The site on this Hpt domain-containing protein from Hyphomicrobiales posed a mixed chemical problem. Its helices and loops set greasy side chains next to polar ones, so a binder had to cover the former without leaving the latter short of partners. All structures and outcomes here were computed, with each mutation's effect inferred from a modelled interface and never measured.

Target: MASAAVLEIEDHMNPHAVQPQASGRPVDLVHLSRFTLGDDKLQREVLQLFRVQANLFLERLESAGDVTKWHEAAHTIKGSARGIGAWSVAKAAEGAEQLNGPASQRAAEALDALRSAVCDATKYIDRLLAEH

Starting nanobody: QVQLVESGGGLVQPGGRLRLSCAASGFTFSSNNMQWYRQSPGTERELVAAISSDGSKTDYGDSVKGRFTISRDNAKTTVYLEMNSLKPEDTATYYCSAFILVQIYWGRGTQVTVSS

Predicted starting complex, target first:
């Protein structure tokens, strides 16, 4: 409840920022279909781009030298994840975004949570792309 | 630089109609699907309508099906939302959006108020 209220206050870009992710599906494909309009080729392309971009900005977050670069990387991951329906990635990215940069006491923990969420989403995407 | 500028909002009576426009620039408009979202105070932003890059496919939120029509003019790089049979519950800030690569871009929004 507390995390849901916080997400609702700050989320102007995602109409469904708080979704239960207990189903074991790292990407909400029903949500994504609202942007792709049933175009399977576009959906596959967007999923491939998310995989690449999420890993790129995770690396930028890991190497961020100041608060500004840290926030920019976390913010970008959060926005991309919310766009495709990777709700767990978005939540972990928001957690990192709320910190005061890489020197924050909790930076390593936030980075580990985000890395784990991106890994789960990436493995799921890889399975989807391999199936057709 | 991506820019999305909404216009056409205003105050209207129940049963009335409005037409929203979204002027887009800074990206290849004709290659991208476009959407309208809305948000009322105290609620999450919700999908209103979506349209494919060539205009051949559309989708609508359940609460607006049959009343709202999304369209686009690729030559003018503009997406439209025709809103008919407006109800007080349609009162919201309406946002134009584009999902380019894996980023969602939003306009500043235009207010629609349906007074009863």

Numbering is sequential along each chain, not an antibody scheme. The reference means the best design so far, beginning with this nanobody.

## Trial 1: F99M

The binder's CDR3 residue Phe99 lay against target Leu32, Phe35, Val46 and Gly83. Per the model, F99M probably boosted affinity by a large margin, and it became the reference. Met99 kept the same partners, while binder Asn33 gained contact with target Leu37. A flexible, unbranched chain may have fitted this nonpolar patch better than a rigid ring.

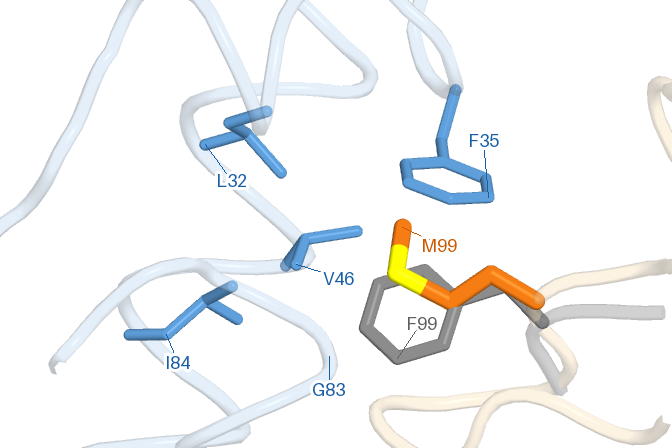
F99M by target Leu32, Phe35, Val46, Gly83 and Ile84, with the old side chain gray, the new one orange and target residues blue. Dashes in these pictures mark polar contacts in a single prediction; some don't hold up in repeat predictions, and the text doesn't count them.

## Trial 2: L101K and Q103F

In CDR3, Leu101 touched target Leu49, and Gln103 hydrogen-bonded to target Ser80. The pair yielded a binder predicted to grip much more firmly, and both were carried forward. Lys101 still met Leu49, while Phe103 traded the hydrogen bond for packing on target Gly79 and Ser80. Glycine leaves helix backbone open for a ring to lie on, but neither mutation was tested alone.

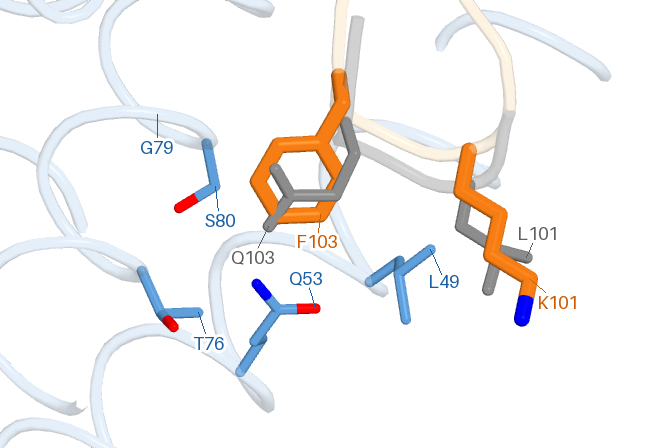
L101K and Q103F by target Leu49, Gln53, Gly79 and Ser80.

## Trial 3: M99N

Binder Met99 covered target Leu32, Phe35, Val46 and Gly83. The M99N variant was expected to bind far more weakly than the reference. No reliable pose emerged. A short, polar amide was presumably a poor match for a patch that had accommodated both methionine and phenylalanine.

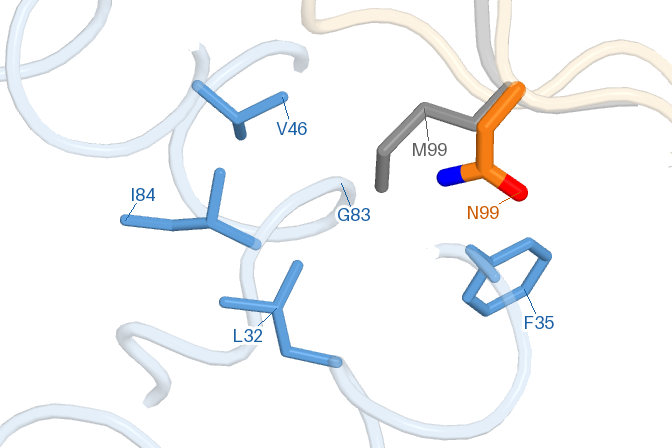
M99N overlaid on the earlier pose, near target Leu32, Phe35 and Val46.

## Trial 4: N33F and K101S

Asn33 in CDR1 hydrogen-bonded to the backbone of target Phe35 and touched Leu37; binder Lys101 rested on target Leu49. The model suggested that these mutations sharply lowered affinity. It could not place the binder with confidence. Phenylalanine cannot make that side-chain hydrogen bond, and serine offers little packing surface, so either could have been responsible.

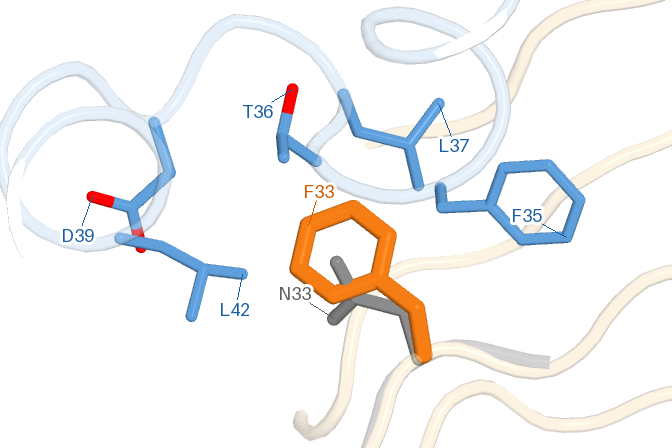
N33F overlaid on the earlier pose, near target Phe35, Thr36 and Leu37.

## Trial 5: S56G

Ser56 in CDR2 had no consistent contact with the target. S56G gave a binder predicted to grip about as firmly as the reference, which stayed unchanged. Gly56 made no steady contact either, although the pose shifted and binder Lys57 reached target Leu37. This side chain apparently contributed little.

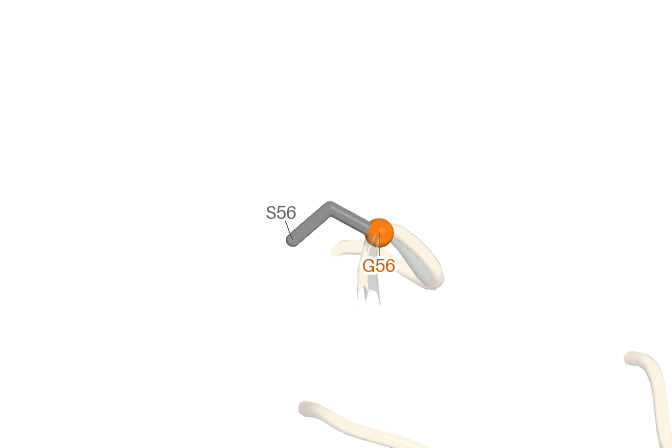
S56G with the old binder overlaid on the new pose, and no target residue close enough to draw.

## Trial 6: V102L and I104A

In CDR3, Val102 nestled among target Leu49, Phe50, Ser80 and Ile84, while Ile104 met target Phe35 and Gly83. Much weaker binding was predicted for the double mutant. Its placement was uncertain. Leucine might have crowded a snug site, or alanine might have left a gap over Phe35.

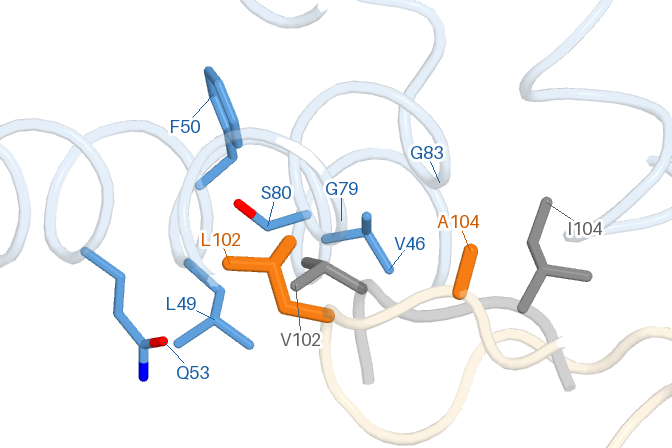
V102L and I104A by target Leu49, Phe50, Ser80 and Gly83.

## Trial 7: N33G and D59S

Binder Asn33 held the target's Phe35 backbone and touched Leu37, which CDR2's Asp59 only grazed. According to the model, the pair probably reduced affinity greatly. Again there was no dependable pose. Losing the Asn33 hydrogen bond was a plausible cause, shared with trial 4, though D59S could not be excluded.

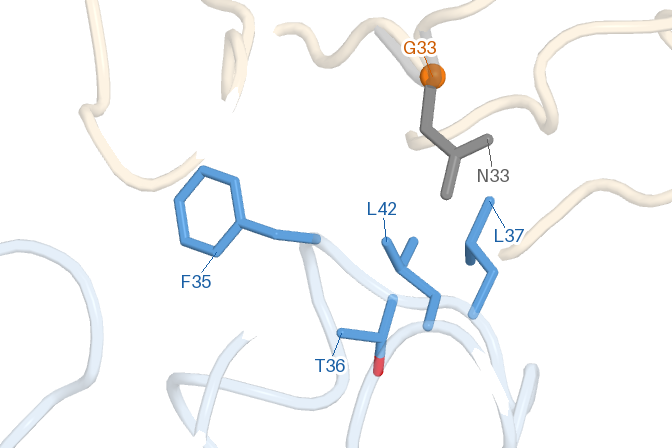
N33G overlaid on the earlier pose, near target Phe35 and Leu37.

## Trial 8: M99F and V102P

Binder Met99 and Val102 covered neighboring patches, around target Phe35 and Phe50 respectively. These mutations produced a binder with a much looser predicted grip. The pose moved: Phe99 lay on target Phe35, Leu42, Val46 and Leu49, and Pro102 retained only Leu49. Binder Asn33 and Tyr37 lost their hold on target Phe35.

New salt bridges, from binder Asp62 to target Arg34 and binder Lys101 to target Glu45, evidently did not compensate. Phe99 had already fared worse than methionine, and proline may also have distorted the loop.

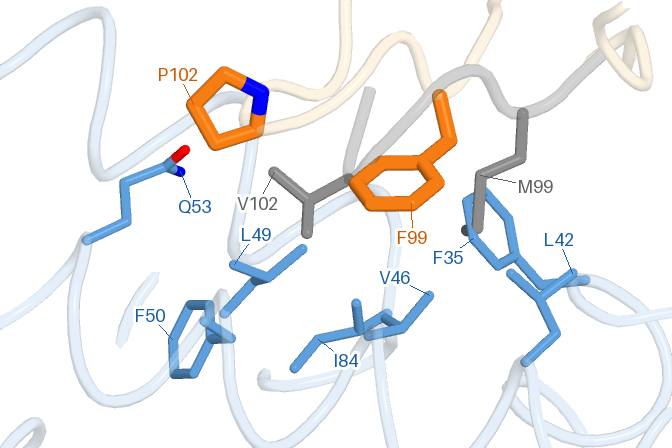
M99F and V102P by target Phe35, Val46, Leu49 and Phe50.

## Trial 9: S52P

Ser52 in CDR2 just brushed target Leu37. The S52P variant was expected to bind far less tightly than the reference. Pro52 packed against Leu37, but the pose shifted and framework Leu47 lost target Arg34. Proline's constrained backbone perhaps reshaped CDR2, costing more than the added contact returned.

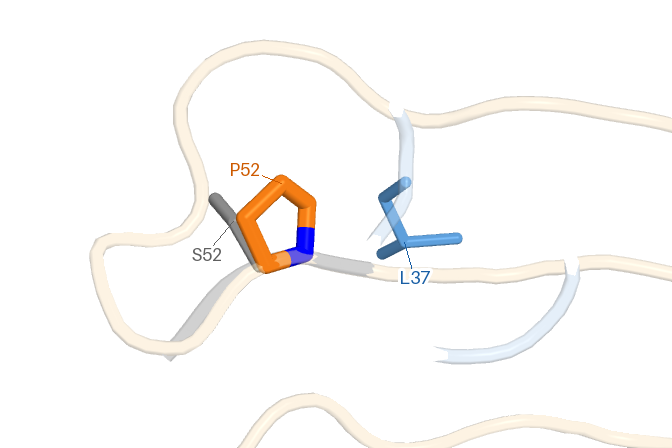
S52P by target Leu37, with the old binder overlaid on the new pose.

## Trial 10: Q35G and D59G

Gln35 in CDR1 leaned on target Phe35, and binder Asp59 skimmed target Leu37. Per the model, these mutations probably caused a large drop in affinity. Both glycines made only marginal contact, binder Asn33 lost target Leu37, and binder Met99 lost target Leu32. Stripping the side chains likely loosened packing around the target's Phe35, though the blame could not be divided.

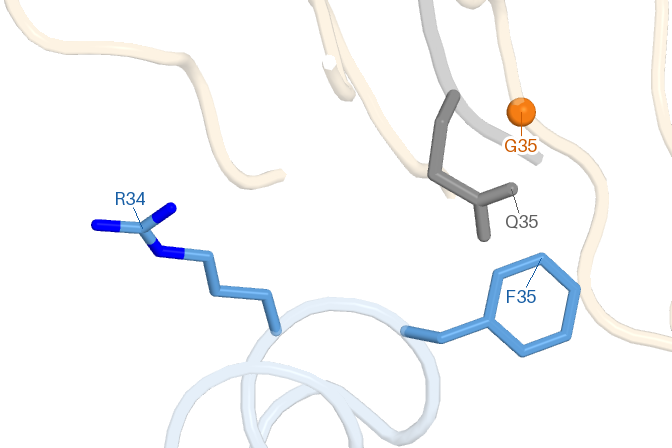
Q35G by target Arg34 and Phe35.

## Trial 11: N33Y and K101M

Binder Asn33 supplied the hydrogen bond to target Phe35, and binder Lys101 lay against target Leu49. The resulting binder was predicted to hold on much less firmly. No convincing pose was found. Methionine should tolerate a leucine neighbor, so suspicion fell on Asn33, whose replacements, large or small, had all accompanied steep losses. None was tested alone.

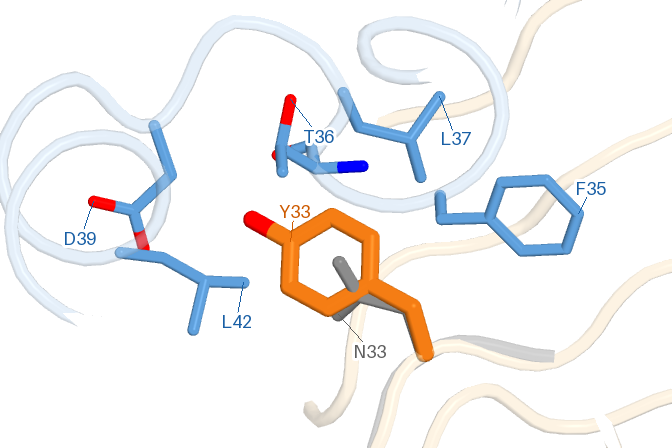
N33Y overlaid on the earlier pose, near target Phe35, Thr36 and Leu37.

## Trial 12: S97Y and V102T

In CDR3, Ser97 hardly touched target Phe35, while Val102 contacted target Leu49, Phe50, Ser80 and Ile84. This variant was expected to show far weaker binding than the reference. The model settled on no trustworthy pose. Tyrosine added considerable bulk near Phe35 and threonine added polarity, and this trial alone could not separate their effects.

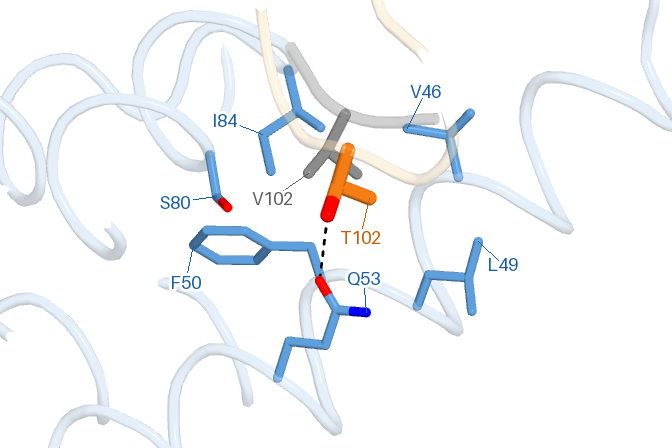
V102T by target Leu49, Phe50, Gln53 and Ser80.

## Trial 13: I51Y

Ile51 in CDR2 made only glancing contact with target Leu37. The model indicated that I51Y probably lowered affinity, though less severely than the preceding losses. Tyr51 likewise only grazed Leu37, so the contacts did not explain the result.

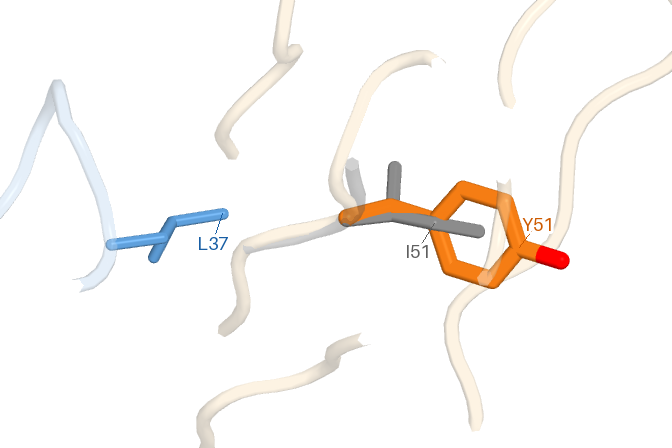
I51Y by target Leu37, with the old binder overlaid on the new pose.

## Trial 14: Q35T and S52Y

Binder Gln35 sat against target Phe35, and binder Ser52 at the edge of target Leu37. The pair yielded a much weaker predicted grip. Tyr52 packed on Leu37 and hydrogen-bonded to its backbone, but Thr35 only skimmed target Arg34 and Phe35. As with Pro52, the pose shifted and binder Leu47 lost Arg34. Gains at Leu37 seemed not to offset poorer packing nearby.

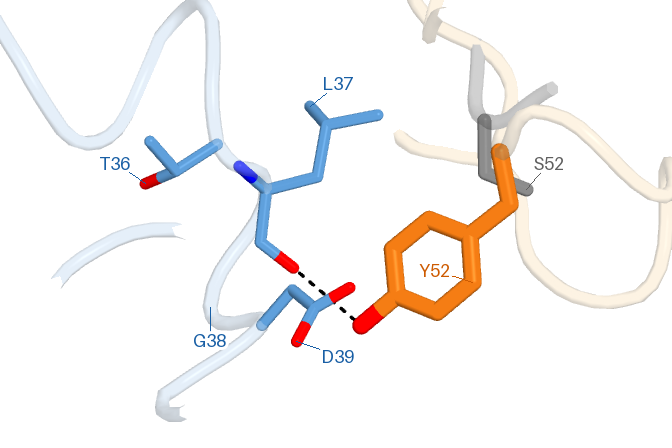
S52Y by target Thr36, Leu37, Gly38 and Asp39.

## Trial 15: S52D and F103L

Binder Ser52 lightly touched target Leu37, and binder Phe103 covered target Gly79 and Ser80. Far weaker binding was predicted for this variant. Asp52 remained peripheral, Leu103 kept only Gly79, and binder Asn33 lost Leu37. Losing the flat ring or placing a charge beside leucine could each have hurt.

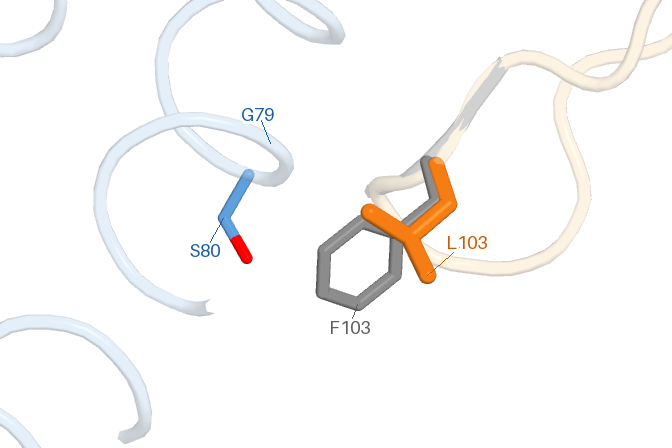
F103L by target Gly79 and Ser80, with the old binder overlaid on the new pose.

## Trial 16: V102T

Binder Val102 was enclosed by target Leu49, Phe50, Ser80 and Ile84. Per the model, V102T alone probably boosted affinity, a clear gain though smaller than the earlier ones, and it became the reference. Thr102 preserved all that packing and added hydrogen bonds to target Gln53 and Ser80. Threonine has nearly valine's shape, which likely let it satisfy those polar neighbors without disturbing the fit. That pointed to S97Y, alone or in combination, as the trouble in trial 12.

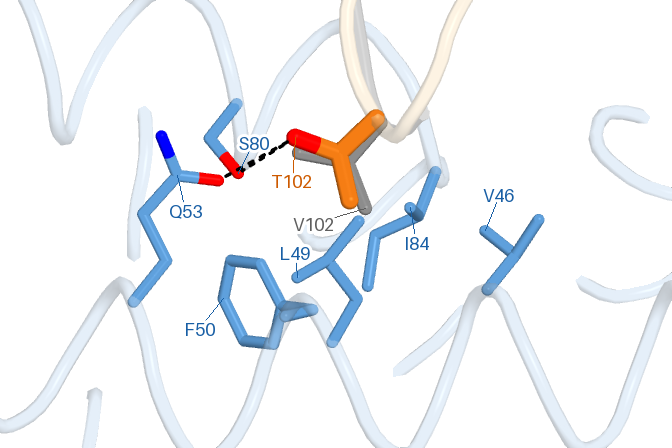
V102T by target Leu49, Phe50, Gln53 and Ser80, with the old binder overlaid on the new pose.

## The final design and the target's preferences

The best design carried F99M, L101K, V102T and Q103F. Its interface was modelled confidently, and its predicted binding was far stronger than the starting nanobody's.

Final sequence: QVQLVESGGGLVQPGGRLRLSCAASGFTFSSNNMQWYRQSPGTERELVAAISSDGSKTDYGDSVKGRFTISRDNAKTTVYLEMNSLKPEDTATYYCSAMIKTFIYWGRGTQVTVSS

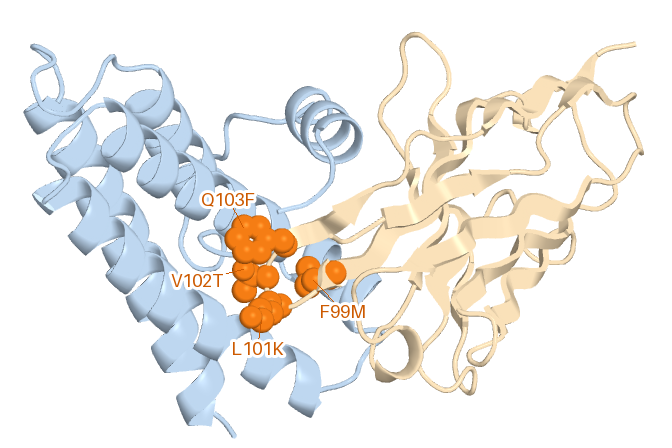
The final complex, with the target pale blue, the binder pale orange and side chains that differ from the start as orange spheres.

The predictions favored a CDR3 with a flexible nonpolar side chain at position 99 and a small, branched, hydroxyl-bearing one at 102, able to reach target Gln53 and Ser80. Less directly, they supported an aromatic ring at 103 over target Gly79 and Ser80, alongside a long chain at 101 against target Leu49.

The target's Phe35 appeared central, with binder Gln35, Tyr37, Met99 and Ile104 packed around it and Asn33 bonded to its backbone. The predictions favored keeping that arrangement, along with the binder's Ser52 and Ile51. They argued against a short polar residue at 99, proline at 52 and, more tentatively, bulk at 97. Extra contacts were no predicted bargain when the existing packing was lost along the way.